The target is deoxyuridine 5'-triphosphate nucleotidohydrolase from Haloplanus.

Target sequence: MFRAGSFVADHVTPVAPEQIQPNGVDLTVDAIFETRERGRIGRDGKRIGDRAALAPDADADAYVLPAGGYVAEYGETIRIPEGHVGFVYPRSSLMRNGCMLHTAVWDAGYEGRGEGLLVVHHDVEIEPGARIAQLVFAEAAHDGTYDGSYQGERIDG

Starting minibinder: HDDRRFANDRERARFDRAIARERADEFERALGEGDDAAYRFLRDFRREYGSAFNRLVYRIKQRLRRRGDQDGLQRYYDILKRLI

Structure prediction before any mutation:
């Protein structure tokens, strides 16, 4: 059973009324990064390649993004309650402008200011603080809760 | 219930950026007067300049974050939730 947007909003901080949708909560973009160095996925560990934060273009008052892959950092701290799993999908305006947004499955117990892979197929402008995604929760059985390396990421700001 | 009228989306966006910038400067004074004053400030802005509200919300967040004012940021987040 997918939860109502009001339920999801109880687990998102900050949240404004305009972010609440019938079945989820819109997430905003706080920063956009470009990967600068090769990463490695090993059998028993990982190394995330170095990345650089992009600066918004001063004249456009927005990120001006050529086609490519980026990491979008969300502006909201998200807490996935027990008995649920979280998913993030792009808002339709992002998709209609030739973009994809992918976030890993968010396990019950995860808390953090998360991020997603933003894939841009045709250049686009995205303003800092724009709503780019929608978070939804599904009720789900789970074996334990999130115990990964990103627990608590960027909560302070 | 944004009652303003504009010739095109670009003109509206320009006005919305300007008013959000101007009123974000005023918000911190309202926050200093107390949580109820800050709440009324946000509520009243949202009623008058609804299409600019997300811009205001973001600018206030960034101002408090840049100052390192974590208590102010948490108060602000709690006040935002009262609008729901």
């Amino acid at each position: 059973m997918f939860r109502a947007g009001s339920f999801v909003a109880d687990h998102v901080t900050p949240v404004a009324p305009e972010q609440i949708q019938p079945n989820g909560v819109d997430l905003t973009v706080d920063a956009i990064f470009e990967t600068r160095e090769r990463g490695r996925i090993g059998r028993d560990g990982k190394r995330i390649g170095d990345r650089a934060a992009l600066a918004p273009d001063a004249d456009a008052d927005a990120y001006v993004l050529p086609a490519g892959g980026y990491v979008a950092e969300y502006g909201e701290t998200i807490r996935i309650p027990e008995g649920h799993v979280g998913f993030v999908y792009p808002r339709s305006s992002l998709m209609r402008n030739g973009c994809m947004l992918h976030t890993a499955v968010w396990d019950a117990g995860y808390e953090g200011r998360g991020e997603g892979l933003l894939v841009v197929h045709h250049d686009v402008e995205i303003e800092p603080g724009a709503r780019i995604a929608q978070l939804v929760f599904a009720e789900a059985a789970h074996d334990g809760t999130y115990d990964g390396s990103y627990q608590g990421e960027r909560i302070d700001g | 219930h944004d009652d303003r009228r504009f010739a095109n989306d670009r003109e509206r966006a320009r006005f919305d950026r300007a008013i959000a910038r101007e009123r974000a400067d005023e918000f911190e004074r309202a926050l200093g007067e107390g949580d109820d004053a800050a709440y009324r400030f946000l509520r009243d802005f949202r009623r008058e300049y609804g299409s600019a509200f997300n811009r205001l919300v973001y600018r206030i967040k960034q101002r408090l974050r840049r100052r390192g004012d974590q208590d102010g940021l948490q108060r602000y987040y709690d006040i935002l939730k009262r609008l729901i």

All structures and binding effects described here are computed rather than measured.

The first variant changes binder Asn54 to Gly and Lys61 to Leu in helix 3, and terminal Ile84 to Arg. On the target, Asn54 hydrogen-bonds to the Gly129 backbone, Lys61 engages Asp30 and Gly75, and Ile84 contacts Val15, Pro17 and Ile20. With these replacements, predicted binding is far weaker than for the parent sequence, the best design so far. No reliable pose emerges, possibly because both polar and hydrophobic contacts are sacrificed.

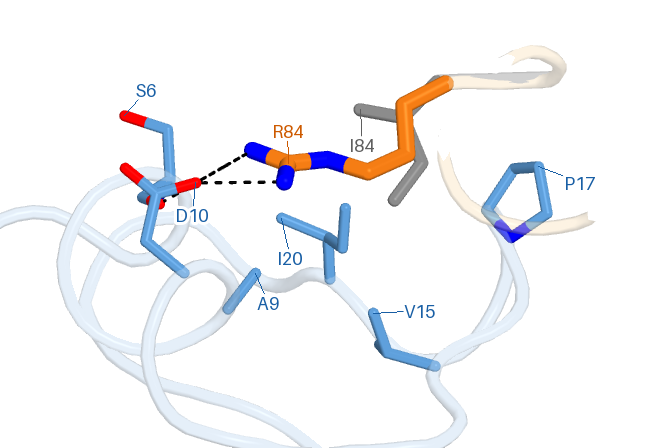
Ile84 to Arg near target Val15, Pro17 and Ile20, with the old side chain gray, the new one orange and target residues blue. Each close-up shows one of several predicted models, with close polar atoms joined by dashes; the text counts only contacts that most of the models share.

The binder is next altered by Lys61 to Leu, Tyr77 to Phe and Ile84 to Gln. Tyr77, in helix 4, rests on target Thr13 and Pro14. The modelled grip loosens sharply, and the pose is uncertain. Leucine cannot form the salt bridge to target Asp30, a plausible shared cause of both losses.

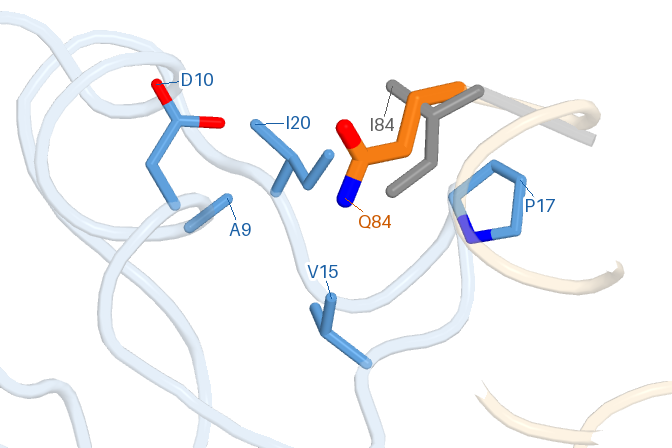
Ile84 to Gln near target Val15, Pro17 and Ile20.

Another variant combines Arg65 to Phe in helix 3 with Leu80 to Phe and Lys81 to Met in helix 4. Arg65 pairs with target Asp30 and contacts Gly157, Leu80 meets Ala16, and Lys81 grazes Ala9, Asp10 and Val15. The predicted result is a large setback, without a dependable pose. Removing positive charge near Asp30 may again contribute.

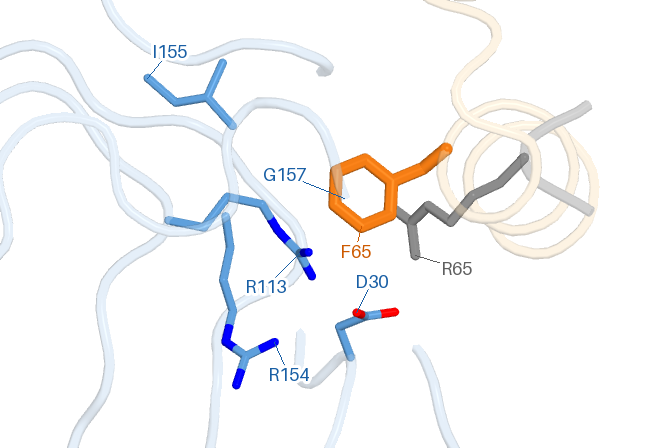
Arg65 to Phe near target Asp30, Arg113 and Gly157.

Phe53 to Asp, Gln70 to Leu and Tyr77 to Phe follow. Phe53 (helix 3) lies against target Glu18, and Gln70 (helix 4) hydrogen-bonds to the Asp156 backbone. Incorporating these is expected to reduce affinity greatly. The model cannot place the binder with confidence, and Asp53 might repel Glu18.

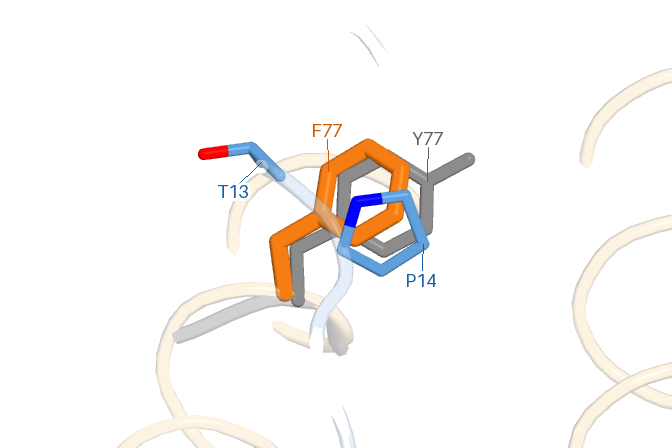
Tyr77 to Phe, overlaid on the parent pose, beside target Thr13 and Pro14.

The next variant carries Arg17 to Asn, Arg46 to Gln, Asn54 to Phe and Arg65 to Tyr. Arg17 (helix 1), Arg46 (helix 2) and Arg65 form salt bridges with target Asp61, Glu18 and Asp30, respectively. In the model, this probably impairs binding severely. The pose is unresolved, consistent with an acidic surface losing its positive partners.

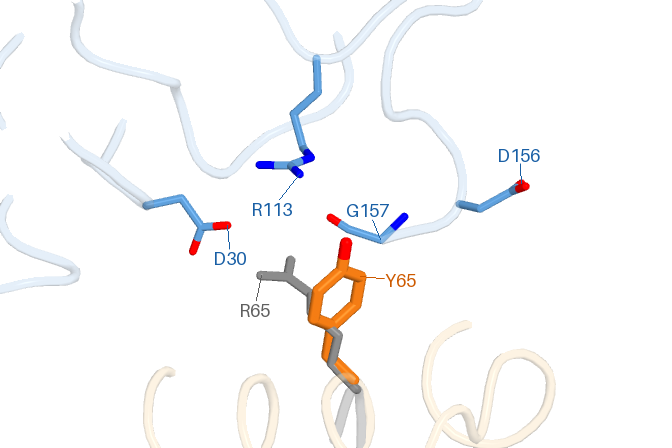
Arg65 to Tyr, overlaid on the parent pose, near target Asp30 and Arg113.

Arg46 to Tyr, Tyr58 to Val and Ile84 to Phe are tested together. Tyr58, in helix 3, covers target Pro128 and Gly129. Computed binding comes out much weaker, with no convincing pose. Valine may be too short to cover that loop, and tyrosine lacks the charge that pairs with target Glu18.

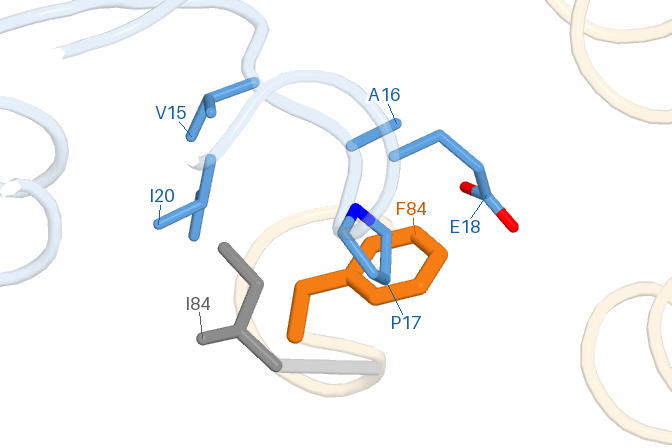
Ile84 to Phe, overlaid on the parent pose, near target Val15, Pro17 and Ile20.

The binder then receives Lys61 to Leu, Lys81 to Arg and Ile84 to Arg, at positions facing target Asp30, Asp10 and Val15, respectively. Its predicted hold slackens greatly, and its placement is unclear. The replacements at 61 and 84 recur from the first variant, so little can be inferred about Arg81.

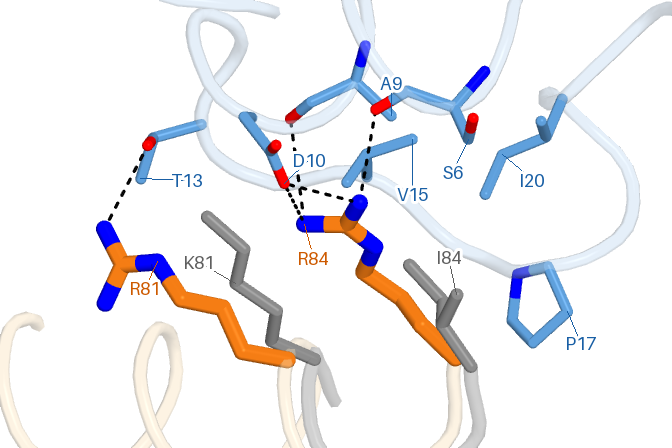
Ile84 to Arg and Lys81 to Arg near target Ala9, Asp10 and Val15.

A further variant combines Arg59 to Ile, Tyr77 to Lys and Leu83 to Tyr. Arg59 (helix 3) only brushes target Asp61, while Leu83 (helix 4) sits on Pro17. The computed outcome is a major setback, lacking a trustworthy pose. Lysine may be a poor substitute for a ring against target Pro14.

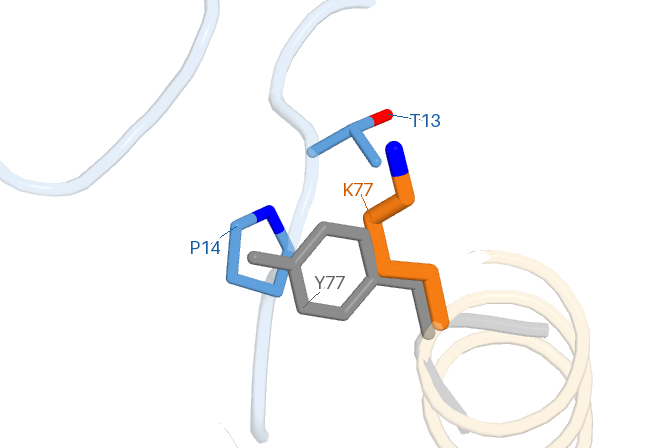
Tyr77 to Lys, overlaid on the parent pose, beside target Thr13 and Pro14.

Asn54 to Glu, Lys61 to Arg, Tyr77 to Phe and Lys81 to Arg come next. The old residues touch target Gly129, Asp30 and Gly75, Thr13 and Pro14, and (lightly) Ala9 and Asp10, respectively. Incorporating them is predicted to boost affinity, and this variant becomes the parent sequence.

Glu54 forms a salt bridge with target Arg131 and touches Glu18. Arg61 pairs with both Asp30 and Glu76, hydrogen-bonds to Thr28 and lies against Pro14 and Gly75. Arg81 hydrogen-bonds to the backbone of Ala9 and Val12. Arginine's longer reach and broad guanidinium group plausibly allow these extra contacts, although no replacement is isolated. Phe77 keeps the ring contacts, suggesting that the hydroxyl is dispensable and that the earlier Phe77 variants suffered from their other replacements.

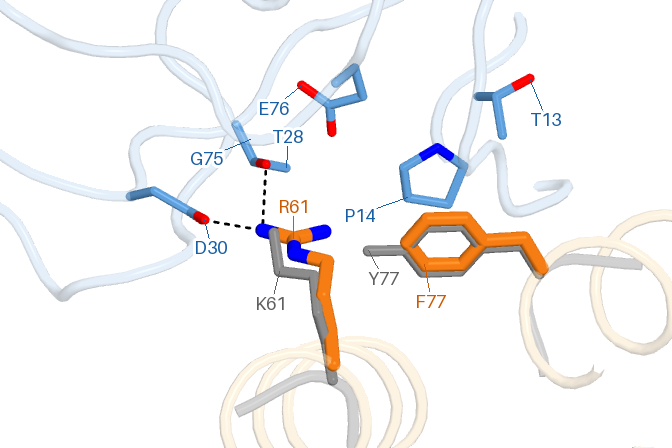
Lys61 to Arg and Tyr77 to Phe with target Thr13, Pro14, Thr28, Asp30 and Glu76.

The new parent takes Arg46 to Phe, Phe53 to Leu, Arg55 to Lys and Arg61 to Lys. Positions 46 and 53 contact target Glu18, and Arg55 (helix 3) pairs with Glu127. The calculation indicates severely impaired binding and yields no firm pose. Losing the Glu18 salt bridge and shortening the side chain at 61 may both matter.

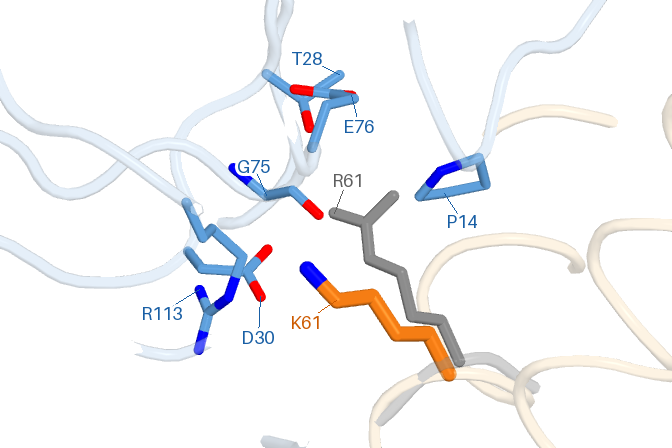
Arg61 to Lys, overlaid on the parent pose, near target Thr28, Asp30 and Glu76.

Gly50 to Pro and Gln62 to His, both in helix 3, accompany Gln70 to Lys. Gly50 has no persistent target contact, Gln62 hydrogen-bonds to target Asp30, and Gln70 contacts Asp156. Predicted binding comes out stronger, and all three replacements are carried forward. Lys70 gains a salt bridge with Asp156, the most visible explanation. Neither Pro50 nor His62 touches the target consistently, so the contacts cannot account for any benefit from them.

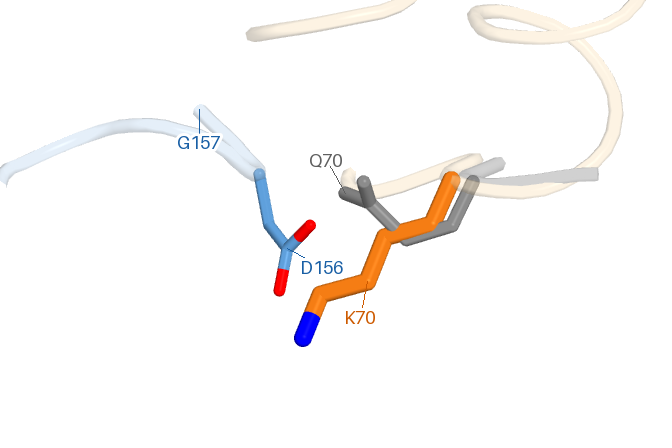
Gln70 to Lys beside target Asp156 and Gly157.

This parent is altered by Arg61 to His, Arg65 to Ser and Arg81 to Met. The first two arginines share target Asp30, while the third binds the backbone of Ala9 and Val12. The modelled grip loosens drastically, leaving the pose in doubt. Shorter, largely uncharged side chains presumably leave Asp30 without a partner.

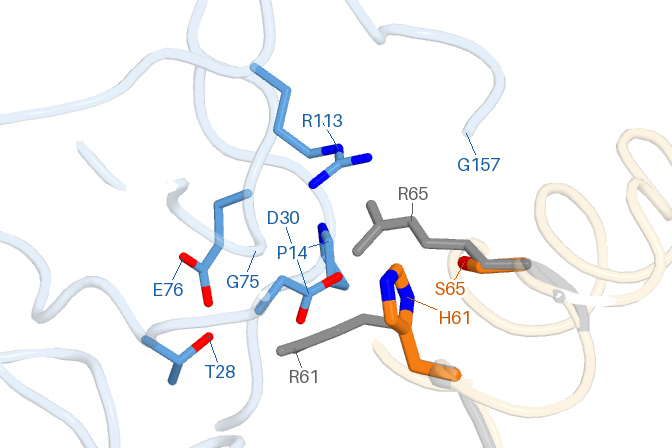
Arg61 to His and Arg65 to Ser, overlaid on the parent pose, near target Asp30 and Glu76.

Arg55 to His, Leu73 to Thr and Leu80 to Phe form another variant. Arg55 pairs with target Glu127, Leu73 (helix 4) skims Asp156, and Leu80 contacts Val15 and Ala16. The prediction is a large setback, with no settled pose. Histidine may forfeit the salt bridge, and phenylalanine may crowd the target loop.

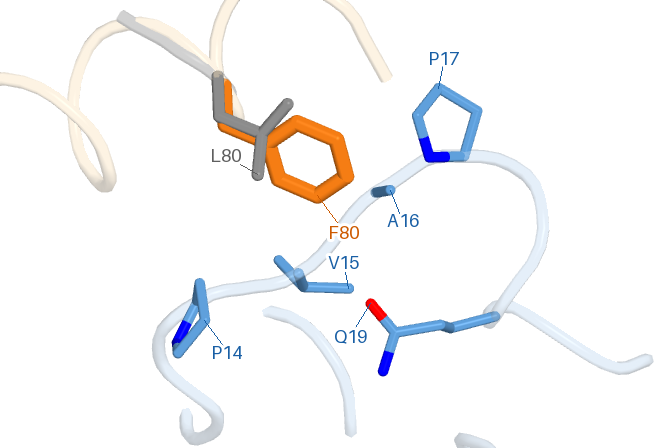
Leu80 to Phe, overlaid on the parent pose, near target Val15 and Ala16.

Arg61 to Lys, Lys70 to Gln and Arg81 to Lys restore starting residues at positions that engage target Asp30 and Glu76, Asp156, and Ala9 and Val12, respectively. Incorporating them is expected to reduce affinity greatly. Lys61 keeps Asp30 but loses Thr28 and Glu76, Gln70 offers only a backbone hydrogen bond, and Lys81 makes marginal contact. The reversal supports the joint value of Arg61, Lys70 and Arg81 without separating their effects.

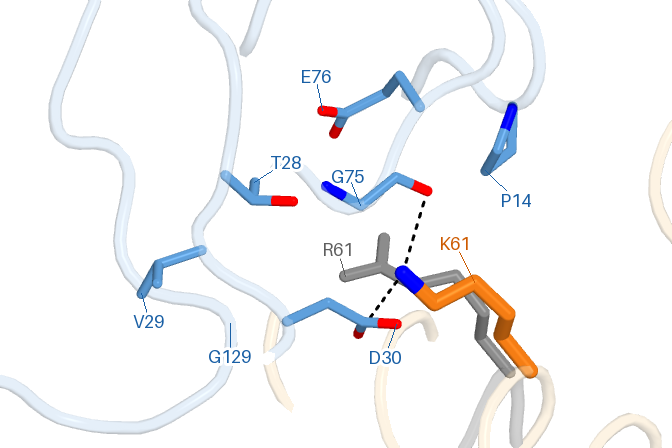
Arg61 to Lys near target Thr28, Asp30, Gly75 and Glu76.

Helix 4 next receives Phe77 to Val, Leu80 to Tyr and Leu83 to Tyr, where it lies along target Thr13 to Pro17. Modelling suggests that this badly impairs binding, and no pose is well supported. The surface may need a ring at 77 yet lack room for rings further along.

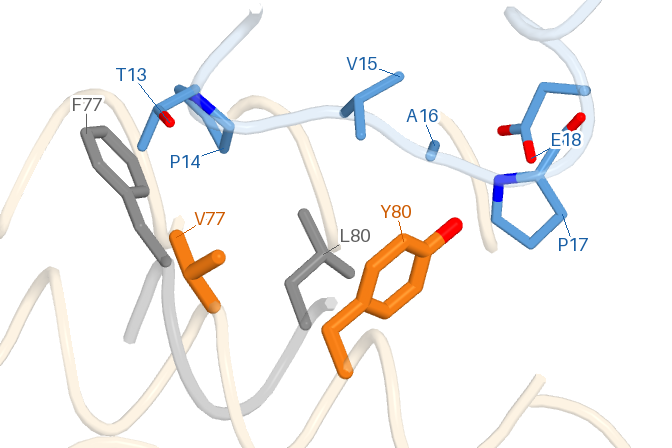
Leu80 to Tyr and Phe77 to Val, overlaid on the parent pose, near target Thr13, Pro14 and Ala16.

Arg46 to Lys, Glu54 to Met, Leu83 to Val and Ile84 to Leu are combined. The old residues pair with target Glu18 and Arg131 and cover Val15, Pro17 and Ile20. Computed binding comes out far weaker, and the binder shifts. Lys46 and Val83 lose regular contact, Met54 meets Ala16 and Glu18 but cannot pair with Arg131, and Leu84 reaches only Ala16. Arg21 and Arg59 take over target Asp61 from Arg17, apparently without compensating. Side-chain length and branching may therefore matter even in conservative replacements.

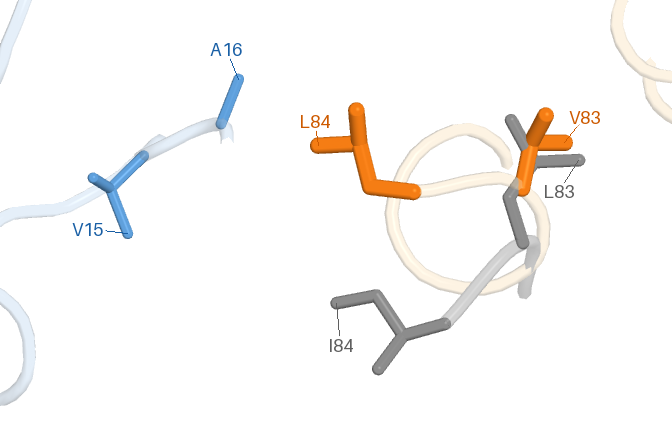
Ile84 to Leu and Leu83 to Val near target Val15 and Ala16, with the parent overlaid on the new pose.

The binder is also altered by Glu54 to Pro, Arg65 to His, Lys70 to Tyr and Leu80 to Arg, at positions contacting target Arg131, Asp30, Asp156 and Ala16, respectively. Its predicted grip weakens sharply, with no credible pose. Lost salt bridges, a proline within helix 3 and a charge on a hydrophobic patch could each contribute.

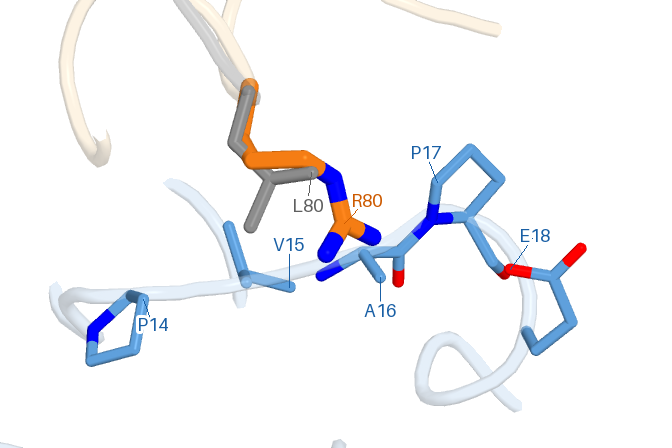
Leu80 to Arg, overlaid on the parent pose, near target Val15 and Ala16.

The best design carries Gly50 to Pro, Asn54 to Glu, Lys61 to Arg, Gln62 to His, Gln70 to Lys, Tyr77 to Phe and Lys81 to Arg. Its interface is modelled with confidence, and its predicted binding is far stronger than at the start.

Final sequence: HDDRRFANDRERARFDRAIARERADEFERALGEGDDAAYRFLRDFRREYPSAFERLVYRIRHRLRRRGDKDGLQRYFDILRRLI

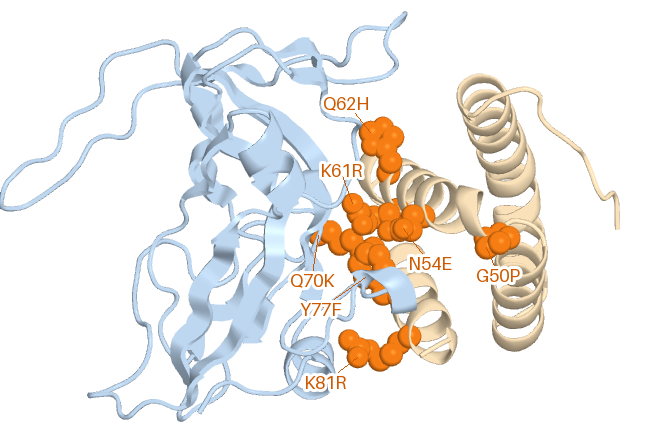
The final complex, with the target pale blue, the binder pale orange and changed side chains as orange spheres.

The predictions favor a binder that matches this target's acidic residues with long, positive side chains: Arg61 and Arg65 at target Asp30, with Arg61 also reaching Glu76, Lys70 at Asp156, Arg46 at Glu18, Arg55 at Glu127 and Arg17 at Asp61. Binder Glu54 complements target Arg131, and binder Arg81 satisfies backbone groups of Ala9 and Val12. Nonpolar contact comes from binder rings at 53, 58 and 77, and from Leu80, Leu83 and Ile84 along target Val15 to Ile20. The predictions disfavor neutralizing or shortening the charged side chains, removing the ring at 77, and placing aromatic or polar residues at 80, 83 or 84. Because every variant combines replacements, each single-position preference remains an inference.